# Tuning a nanobody against the hydrolase TatD

Our target is the hydrolase TatD from Parcubacteria group bacterium CG23_combo_of_CG06-09_8_20_14_all_35_6.

Target sequence: MRGVIHCFTGNIEQAREYLDLGLYLGFNGIIFKNIQGINWQEIILKAPLDRILIETDSPYLTPPMAGVARNEPIFVKYVAQEIAKIKKLSYEEVTVQTTKNAQVLFNI

Starting nanobody, numbered sequentially rather than by an antibody scheme: QVQLQESGGGLVQPGGSLRLSCAASGDGFSKYTVGWYRQAPGHQRELVAVKLTNGDTSYTESVKGRFTISRDNARKMVYLQMNSLKPEDTAVYYCNAFDTRPGGSSGWGDDYWGQGTQVTVSS

Predicted structure:
């Protein structure tokens, strides 16, 4: 059975290891934090889109563009936008594929 | 497998130009996304430029308008034309080829690196 690393917070070597094990990587607002040793741009660029999930599991991880918004759908929007920017894809392409990924992973 | 070999680095004055080359060997080069990264002493390696298989390009903000990535699939070459060079462009530059398409039993595809070429911009 395949699984997911929720709120992935690690470096590119860890990301590669998890993906090689067949796991999905869940990203949330942590991708907007500057963490020593973590290159989010490289990780997101190189991670296959069909193995990415978008999550909103922490109310204190506010994306820079969120302002006062704390709604879960709003956080998902900003994470998807950043992924689209990094991958040079449209927001729609990212949201369609990441939704499909969740359906495949969870049999829904 | 793809093997990558950079060349063209060197010492150049501010405002000068340099063209980096990356020779690829092995099968399937045309199927890979290609890019240039750089690492200055005491800094994390950063993406400089990427060229996707569909031809789209992306650049880090600090090099936009000054650097141009290109490729020649027939000759298996990747290039980085660097114009208006600044001291902050001083770094080891790495050629990278990687595959982000879905496939196989794992989610992470091929990821190949060259050994790097030093670029030094100094008056």
């Amino acid at each position: 059975m395949r699984g997911v690393i929720h709120c992935f917070t690690g470096n590119i070597e860890q990301a590669r290891e998890y993906l090689d094990l067949g796991l999905y990587l869940g990203f949330n607002g942590i991708i907007f934090k500057n963490i020593q040793g973590i290159n989010w741009q490289e990780i997101i660029l190189k991670a296959p889109l069909d193995r990415i999930l978008i999550e909103t599991d922490s109310p204190y991880l506010t994306p820079p563009m969120a302002g006062v918004a704390r709604n879960e759908p709003i956080f998902v929007k900003y994470v998807a936008q950043e992924i689209a920017k990094i991958k040079k894809l449209s927001y729609e392409e990212v949201t369609v594929q990441t939704t499909k990924n969740a359906q495949v992973l969870f049999n829904i | 497998q793809v093997q990558l070999q950079e060349s063209g680095g060197g010492l150049v004055q501010p405002g000068g130009s340099l063209r980096l080359s990356c020779a690829a060997s092995g099968d399937g080069f045309s199927k890979y996304t290609v890019g240039w990264y750089r690492q200055a002493p005491g800094h994390q390696r950063e993406l400089v430029a990427v060229k996707l298989t569909n031809g789209d390009t992306s650049y880090t903000e600090s090099v936009k308008g000054r650097f141009t990535i290109s490729r020649d699939n027939a000759r298996k070459m990747v290039y980085l034309q660097m114009n208006s060079l600044k001291p902050e462009d001083t770094a080891v530059y790495y050629c990278n080829a990687f595959d982000t398409r879905p496939g196989g039993s794992s989610g992470w595809g091929d990821d190949y690196w060259g050994q790097g070429t030093q670029v030094t911009v100094s008056s």

Every structure here is computed, and every binding outcome is inferred from those structures, never measured.

## 1. Thr33 to Asn and Trp108 to His

We begin with two swaps in the binder. Thr33, in CDR1, has no lasting contact, while Trp108, in CDR3, lies against the target's Ile12, Ala15, Arg16, Leu19 and Lys46.

Predicted affinity goes sharply up, and this candidate becomes the template, the best design so far, on which we build. His108 keeps the contacts with helical Arg16 and Leu19 and hydrogen-bonds to neighbouring Asp20, as does the backbone of binder Gly107. Those bonds may outweigh a newly close approach between two acids, binder Asp111 and target Glu42. Asn33 still has no steady partner, but we cannot divide the credit between the swaps.

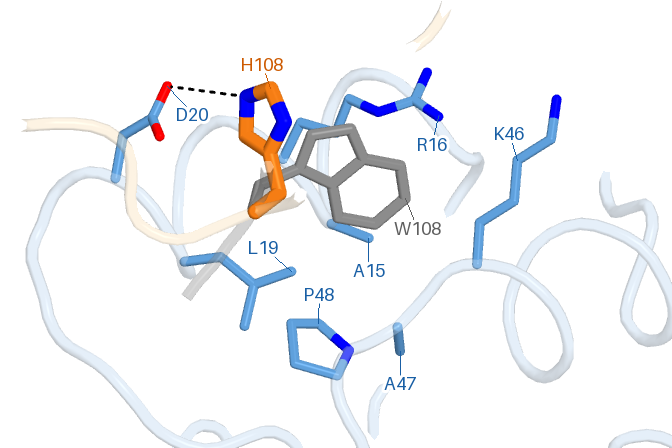
Trp108 to His, with the old side chain gray, the new one orange, and target residues including Arg16, Leu19 and Asp20 blue. Each close-up shows one of several predicted models, with close polar atoms joined by dashes; some don't hold up in repeat predictions, and the text doesn't count them.

## 2. His108 to Glu

Now take that histidine, with its bond to target Asp20, and make it glutamate.

The swap renders the binder far less potent in predicted binding, and the template stands. No reliable pose emerges, though an acid beside Asp20 would plausibly be repelled.

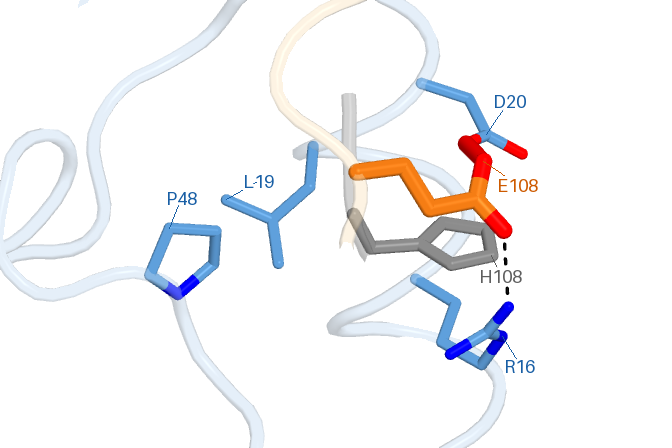
His108 to Glu, beside target Arg16, Leu19 and Asp20.

## 3. Leu52 to Tyr and Asn96 to Gly

Leu52, in CDR2, rests on Lys88 in a target loop. Asn96, in CDR3, hydrogen-bonds to Lys46 on a target helix.

This candidate should bind far less avidly than the template, and its placement is uncertain. Glycine cannot supply a side-chain bond, and tyrosine may crowd Lys88; either could be responsible.

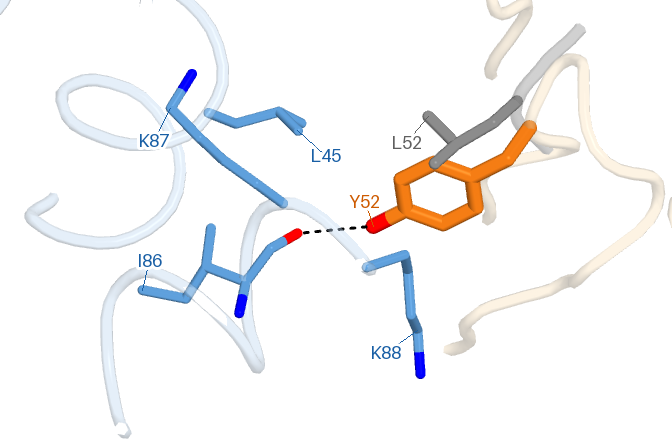
Leu52 to Tyr, near target Leu45, Lys87 and Lys88.

## 4. Asp56 to Trp and His108 to Tyr

Asp56, in CDR2, also touches target Lys88, while His108 meets the target's Arg16, Leu19 and Asp20.

The prediction for this pair: a much worse binder, with no dependable pose. Removing an acid near lysine might hurt, as might disturbing the Asp20 bond.

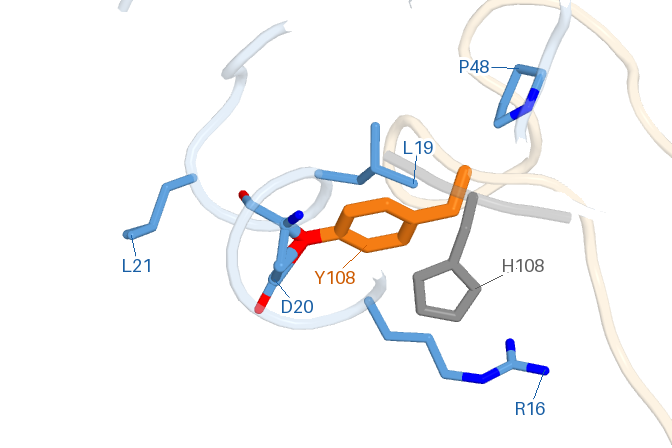
His108 to Tyr, alongside target Arg16, Leu19 and Asp20.

## 5. Phe98 to Lys

Consider Phe98, in CDR3, which sits against the target's Leu45 and Lys46.

Lysine here makes modelled binding much weaker. We have no trustworthy contacts to inspect, but the swap probably sacrifices hydrophobic packing while bringing a positive charge toward Lys46.

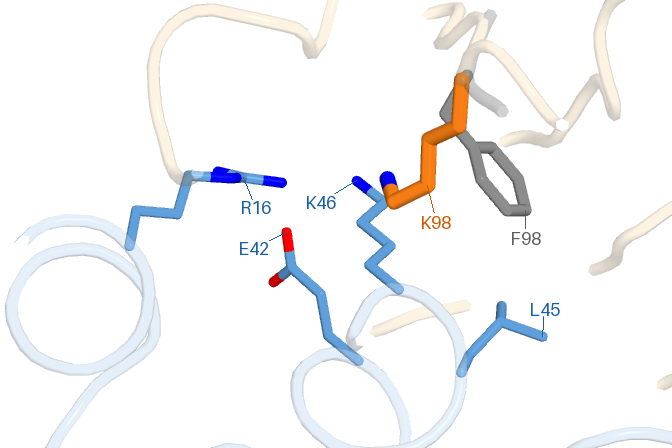
Phe98 to Lys, laid onto the template's pose near target Glu42, Leu45 and Lys46.

## 6. Leu52 to Ile and His108 to Lys

We return to Leu52, on target Lys88, and His108, on target Arg16, Leu19 and Asp20.

Per the model, these swaps probably lower affinity a great deal, and the complex has no settled arrangement. You might expect lysine to suit Asp20, but Arg16 is nearby and may repel it. Isoleucine's different branching could also contribute.

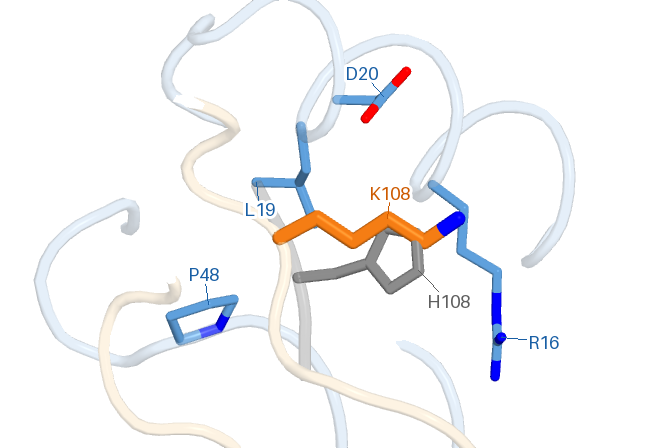
His108 to Lys, with target Arg16, Leu19 and Asp20.

## 7. Gly107 to His

One step back along CDR3, Gly107 bonds to target Asp20 through its backbone.

With histidine, predicted affinity goes down, so we keep glycine. His107 touches target Gly22 instead of bonding to Asp20, and binder Pro102 leaves target Pro48. A side chain here seems to disturb how the loop sits.

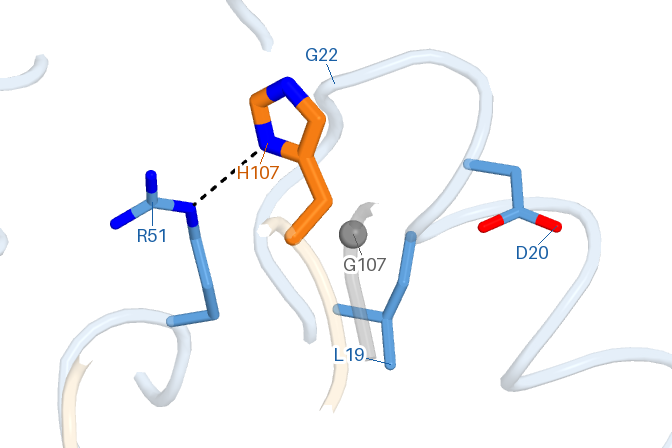
Gly107 to His, among target Leu19, Asp20, Gly22 and Arg51.

## 8. Thr100 to Met

Thr100, also in CDR3, leans on target Lys46.

Methionine leaves the binder about equally potent in the prediction, and the template stays. Met100 contacts target Leu45 instead, apparently trading one contact for another of similar worth.

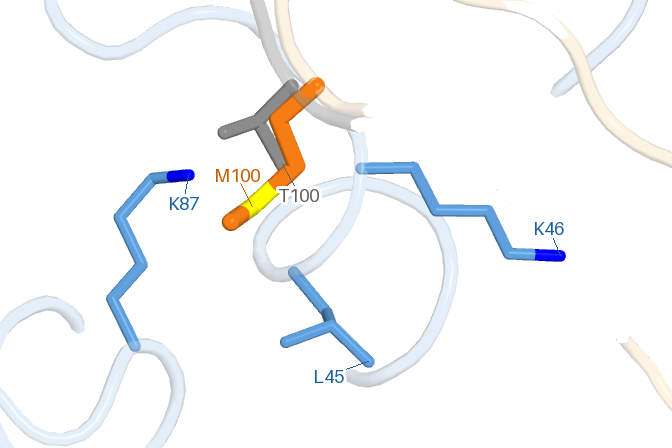
Thr100 to Met, near target Leu45, Lys46 and Lys87.

## 9. Asp99 to Thr

Next door is Asp99, which has no consistent contact with the target.

The binder with threonine should bind more avidly than the template, so it takes over that role. Thr99 only grazes target Lys46, which hardly explains the gain. Perhaps the smaller, neutral side chain helps shape CDR3.

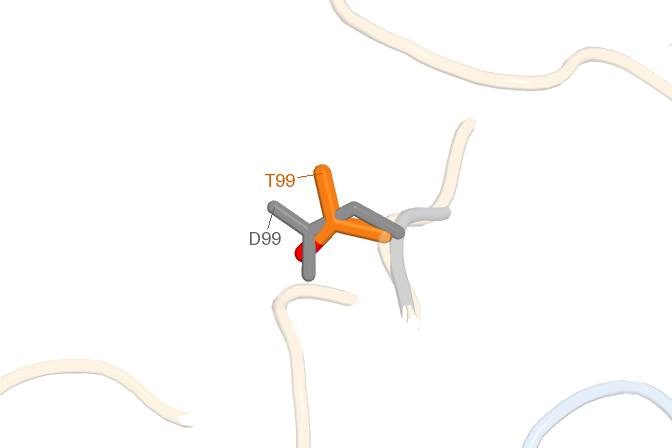
Asp99 to Thr, with no target residue close enough to draw.

## 10. His108 to Tyr

Here is tyrosine on its own. In the current template, His108 touches target Arg16 and bonds to Asp20.

The computed verdict: a worse binder, so histidine stays. Tyr108 spreads across the target's Ile12, Ala15, Arg16, Leu19, Lys46 and Ala47 and bonds to the backbone of Ile43, while binder Gly103 gains a backbone bond to target Asp50. But both 107 and 108 lose their Asp20 bonds, and the binder's Pro102 and Asp111 stop packing against Pro48 and Arg16, respectively. Broader contact apparently cannot repay those losses.

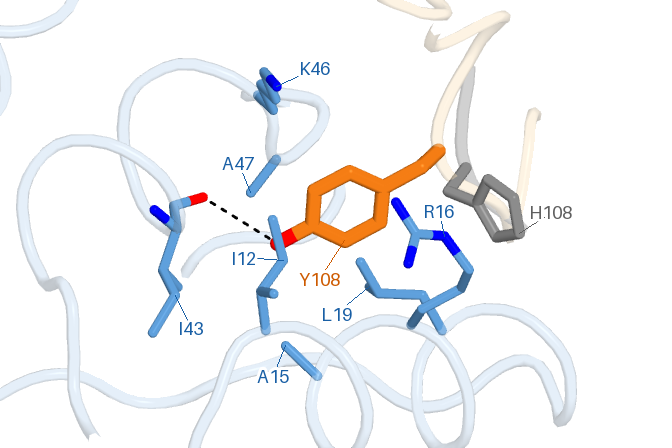
His108 to Tyr, amid target residues including Ile12, Arg16, Leu19, Ile43 and Lys46.

## 11. Thr99 to Ile

Thr99 just brushes target Lys46, and isoleucine keeps its branching without the hydroxyl.

The swap makes predicted binding much weaker, and we retain threonine. Ile99 has no steady contact, yet the interface shifts. Binder Thr57 and Gly103 gain backbone bonds to target Lys88 and Asp50, respectively, Thr100 replaces Pro102 against target Pro48, and Gly107 loses Asp20. As in the previous candidate, CDR3 seems to settle less favorably.

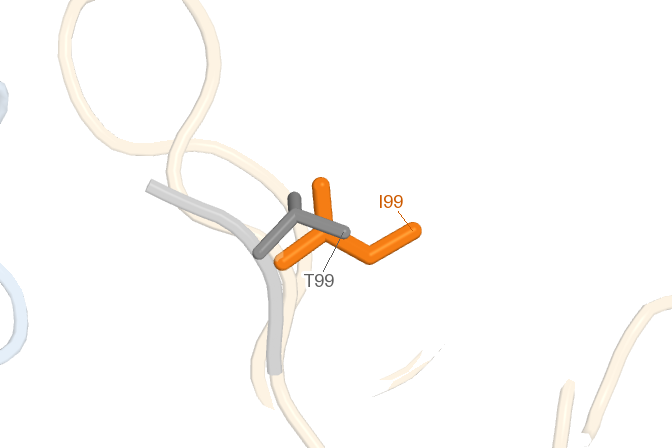
Thr99 to Ile, with no target residue within drawing range.

## 12. Ser58 to Ile and Pro102 to Phe

Ser58, in CDR2, scarcely reaches target Lys88. Pro102, in CDR3, rests on the target's loop residue Pro48.

According to the model, the pair probably lowers affinity, and neither swap is kept. Ile58 packs against Lys88, Phe102 meets target Arg51 instead of Pro48, and His108 adds a backbone bond to Asp20. Losing the fit between the prolines may be the cost, although neither swap is tested alone.

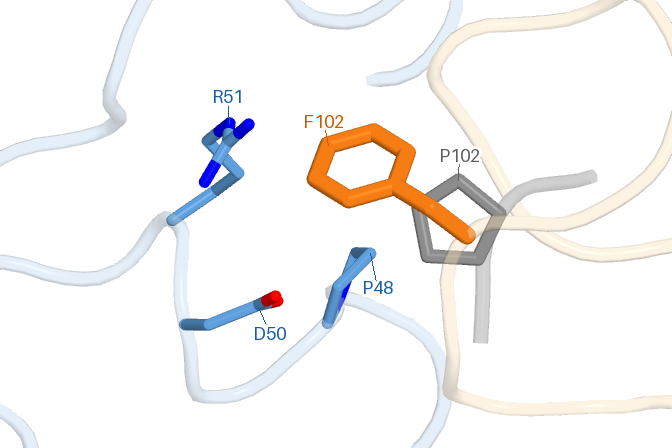
Pro102 to Phe, beside target Pro48, Asp50 and Arg51.

## 13. Thr100 to Leu

Back to Thr100, still resting on target Lys46, and this time the replacement is leucine.

Expected affinity goes steeply down, with no credible pose. Methionine is tolerated on the earlier template, so hydrophobicity alone is an unlikely cause. Perhaps leucine's forked end cannot adjust as flexible methionine can.

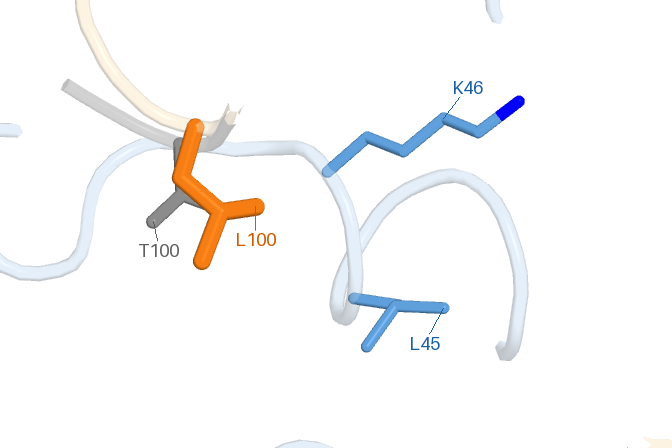
Thr100 to Leu, next to target Leu45 and Lys46.

## 14. Asp56 to Gly and Phe98 to Val

Both swaps shrink a contacting side chain: Asp56 touches target Lys88, and Phe98 covers target Leu45 and Lys46.

Together they render the binder far less potent in the model, which cannot place it with confidence. Valine may be too short for phenylalanine's job, but losing the acid could matter too.

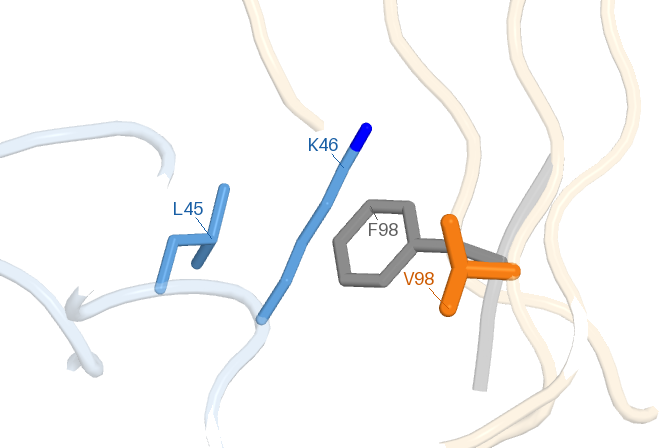
Phe98 to Val, laid onto the template's pose by target Leu45 and Lys46.

## 15. Ser58 to Tyr

What about Ser58 alone, with its glancing contact on target Lys88?

With tyrosine, the binder should bind far less avidly than the template, so serine remains. No clear pose tells us why, though there may be too little room for a ring.

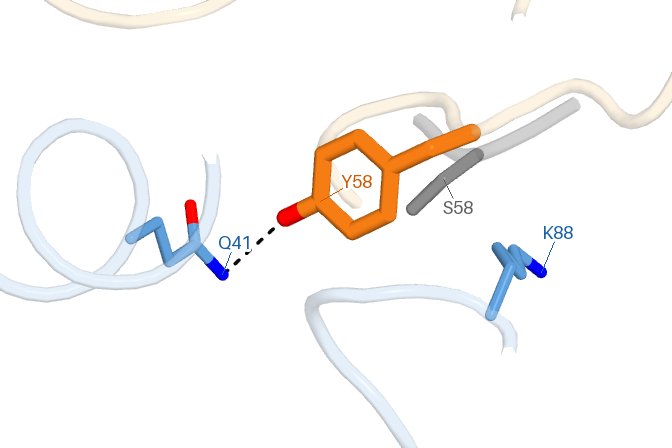
Ser58 to Tyr, near target Gln41 and Lys88.

## 16. Gly103 to Thr

Gly103 sits in CDR3 and has no steady target partner in the template.

The prediction for threonine: a better binder, and our new template. Thr103 has no steady partner either, so contacts do not explain the gain. Replacing glycine may restrain the loop in a useful shape.

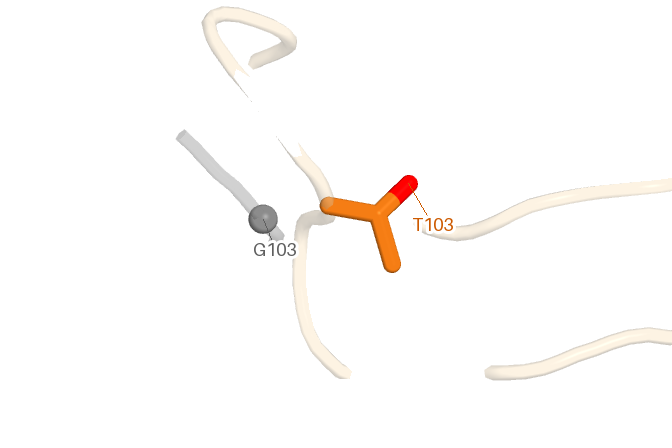
Gly103 to Thr, with no target residue near enough to show.

## What the predictions favor

Our overall best carries Thr33 to Asn, Asp99 to Thr, Gly103 to Thr and Trp108 to His. It is predicted to bind far better than the starting nanobody, with moderate confidence in the interface.

Final sequence: QVQLQESGGGLVQPGGSLRLSCAASGDGFSKYNVGWYRQAPGHQRELVAVKLTNGDTSYTESVKGRFTISRDNARKMVYLQMNSLKPEDTAVYYCNAFTTRPTGSSGHGDDYWGQGTQVTVSS

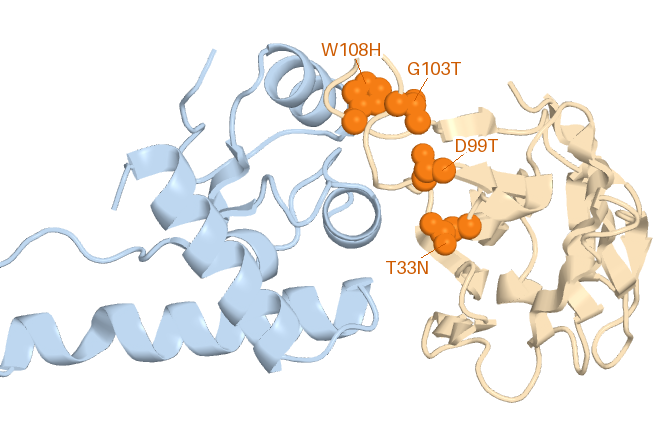
The whole final complex, with the target pale blue, the binder pale orange and side chains that differ from the start as orange spheres.

So what does this target want? The predictions favor a CDR3 that hydrogen-bonds to target Asp20, here through Ser106, the Gly107 backbone and His108. Around target Leu45 and Lys46, they favor aromatic Phe98, a hydrogen-bonding Asn96 and compact Thr100, with methionine tolerated there. Binder Pro102 rests on Pro48, and acidic Asp111 forms salt bridges with Arg16 and Lys46. Threonines at 99 and 103 appear to help indirectly.

Outside CDR3, the binder's Leu52 and small Ser58 meet target Lys88. The framework adds contacts that no swap tests: Tyr37 packs against target Glu42, Arg45 forms a salt bridge with it and a backbone bond with Asn39, and Gln44 bonds to the backbone of target Gly37 and Ile38.

The predictions argue against glutamate or tyrosine at binder position 108, lysine at 98, isoleucine at 99, leucine at 100, and bulky rings at 58 or 107. Above all, they favor preserving the Asp20 bonds and the Pro48 contact over simply touching more of the target.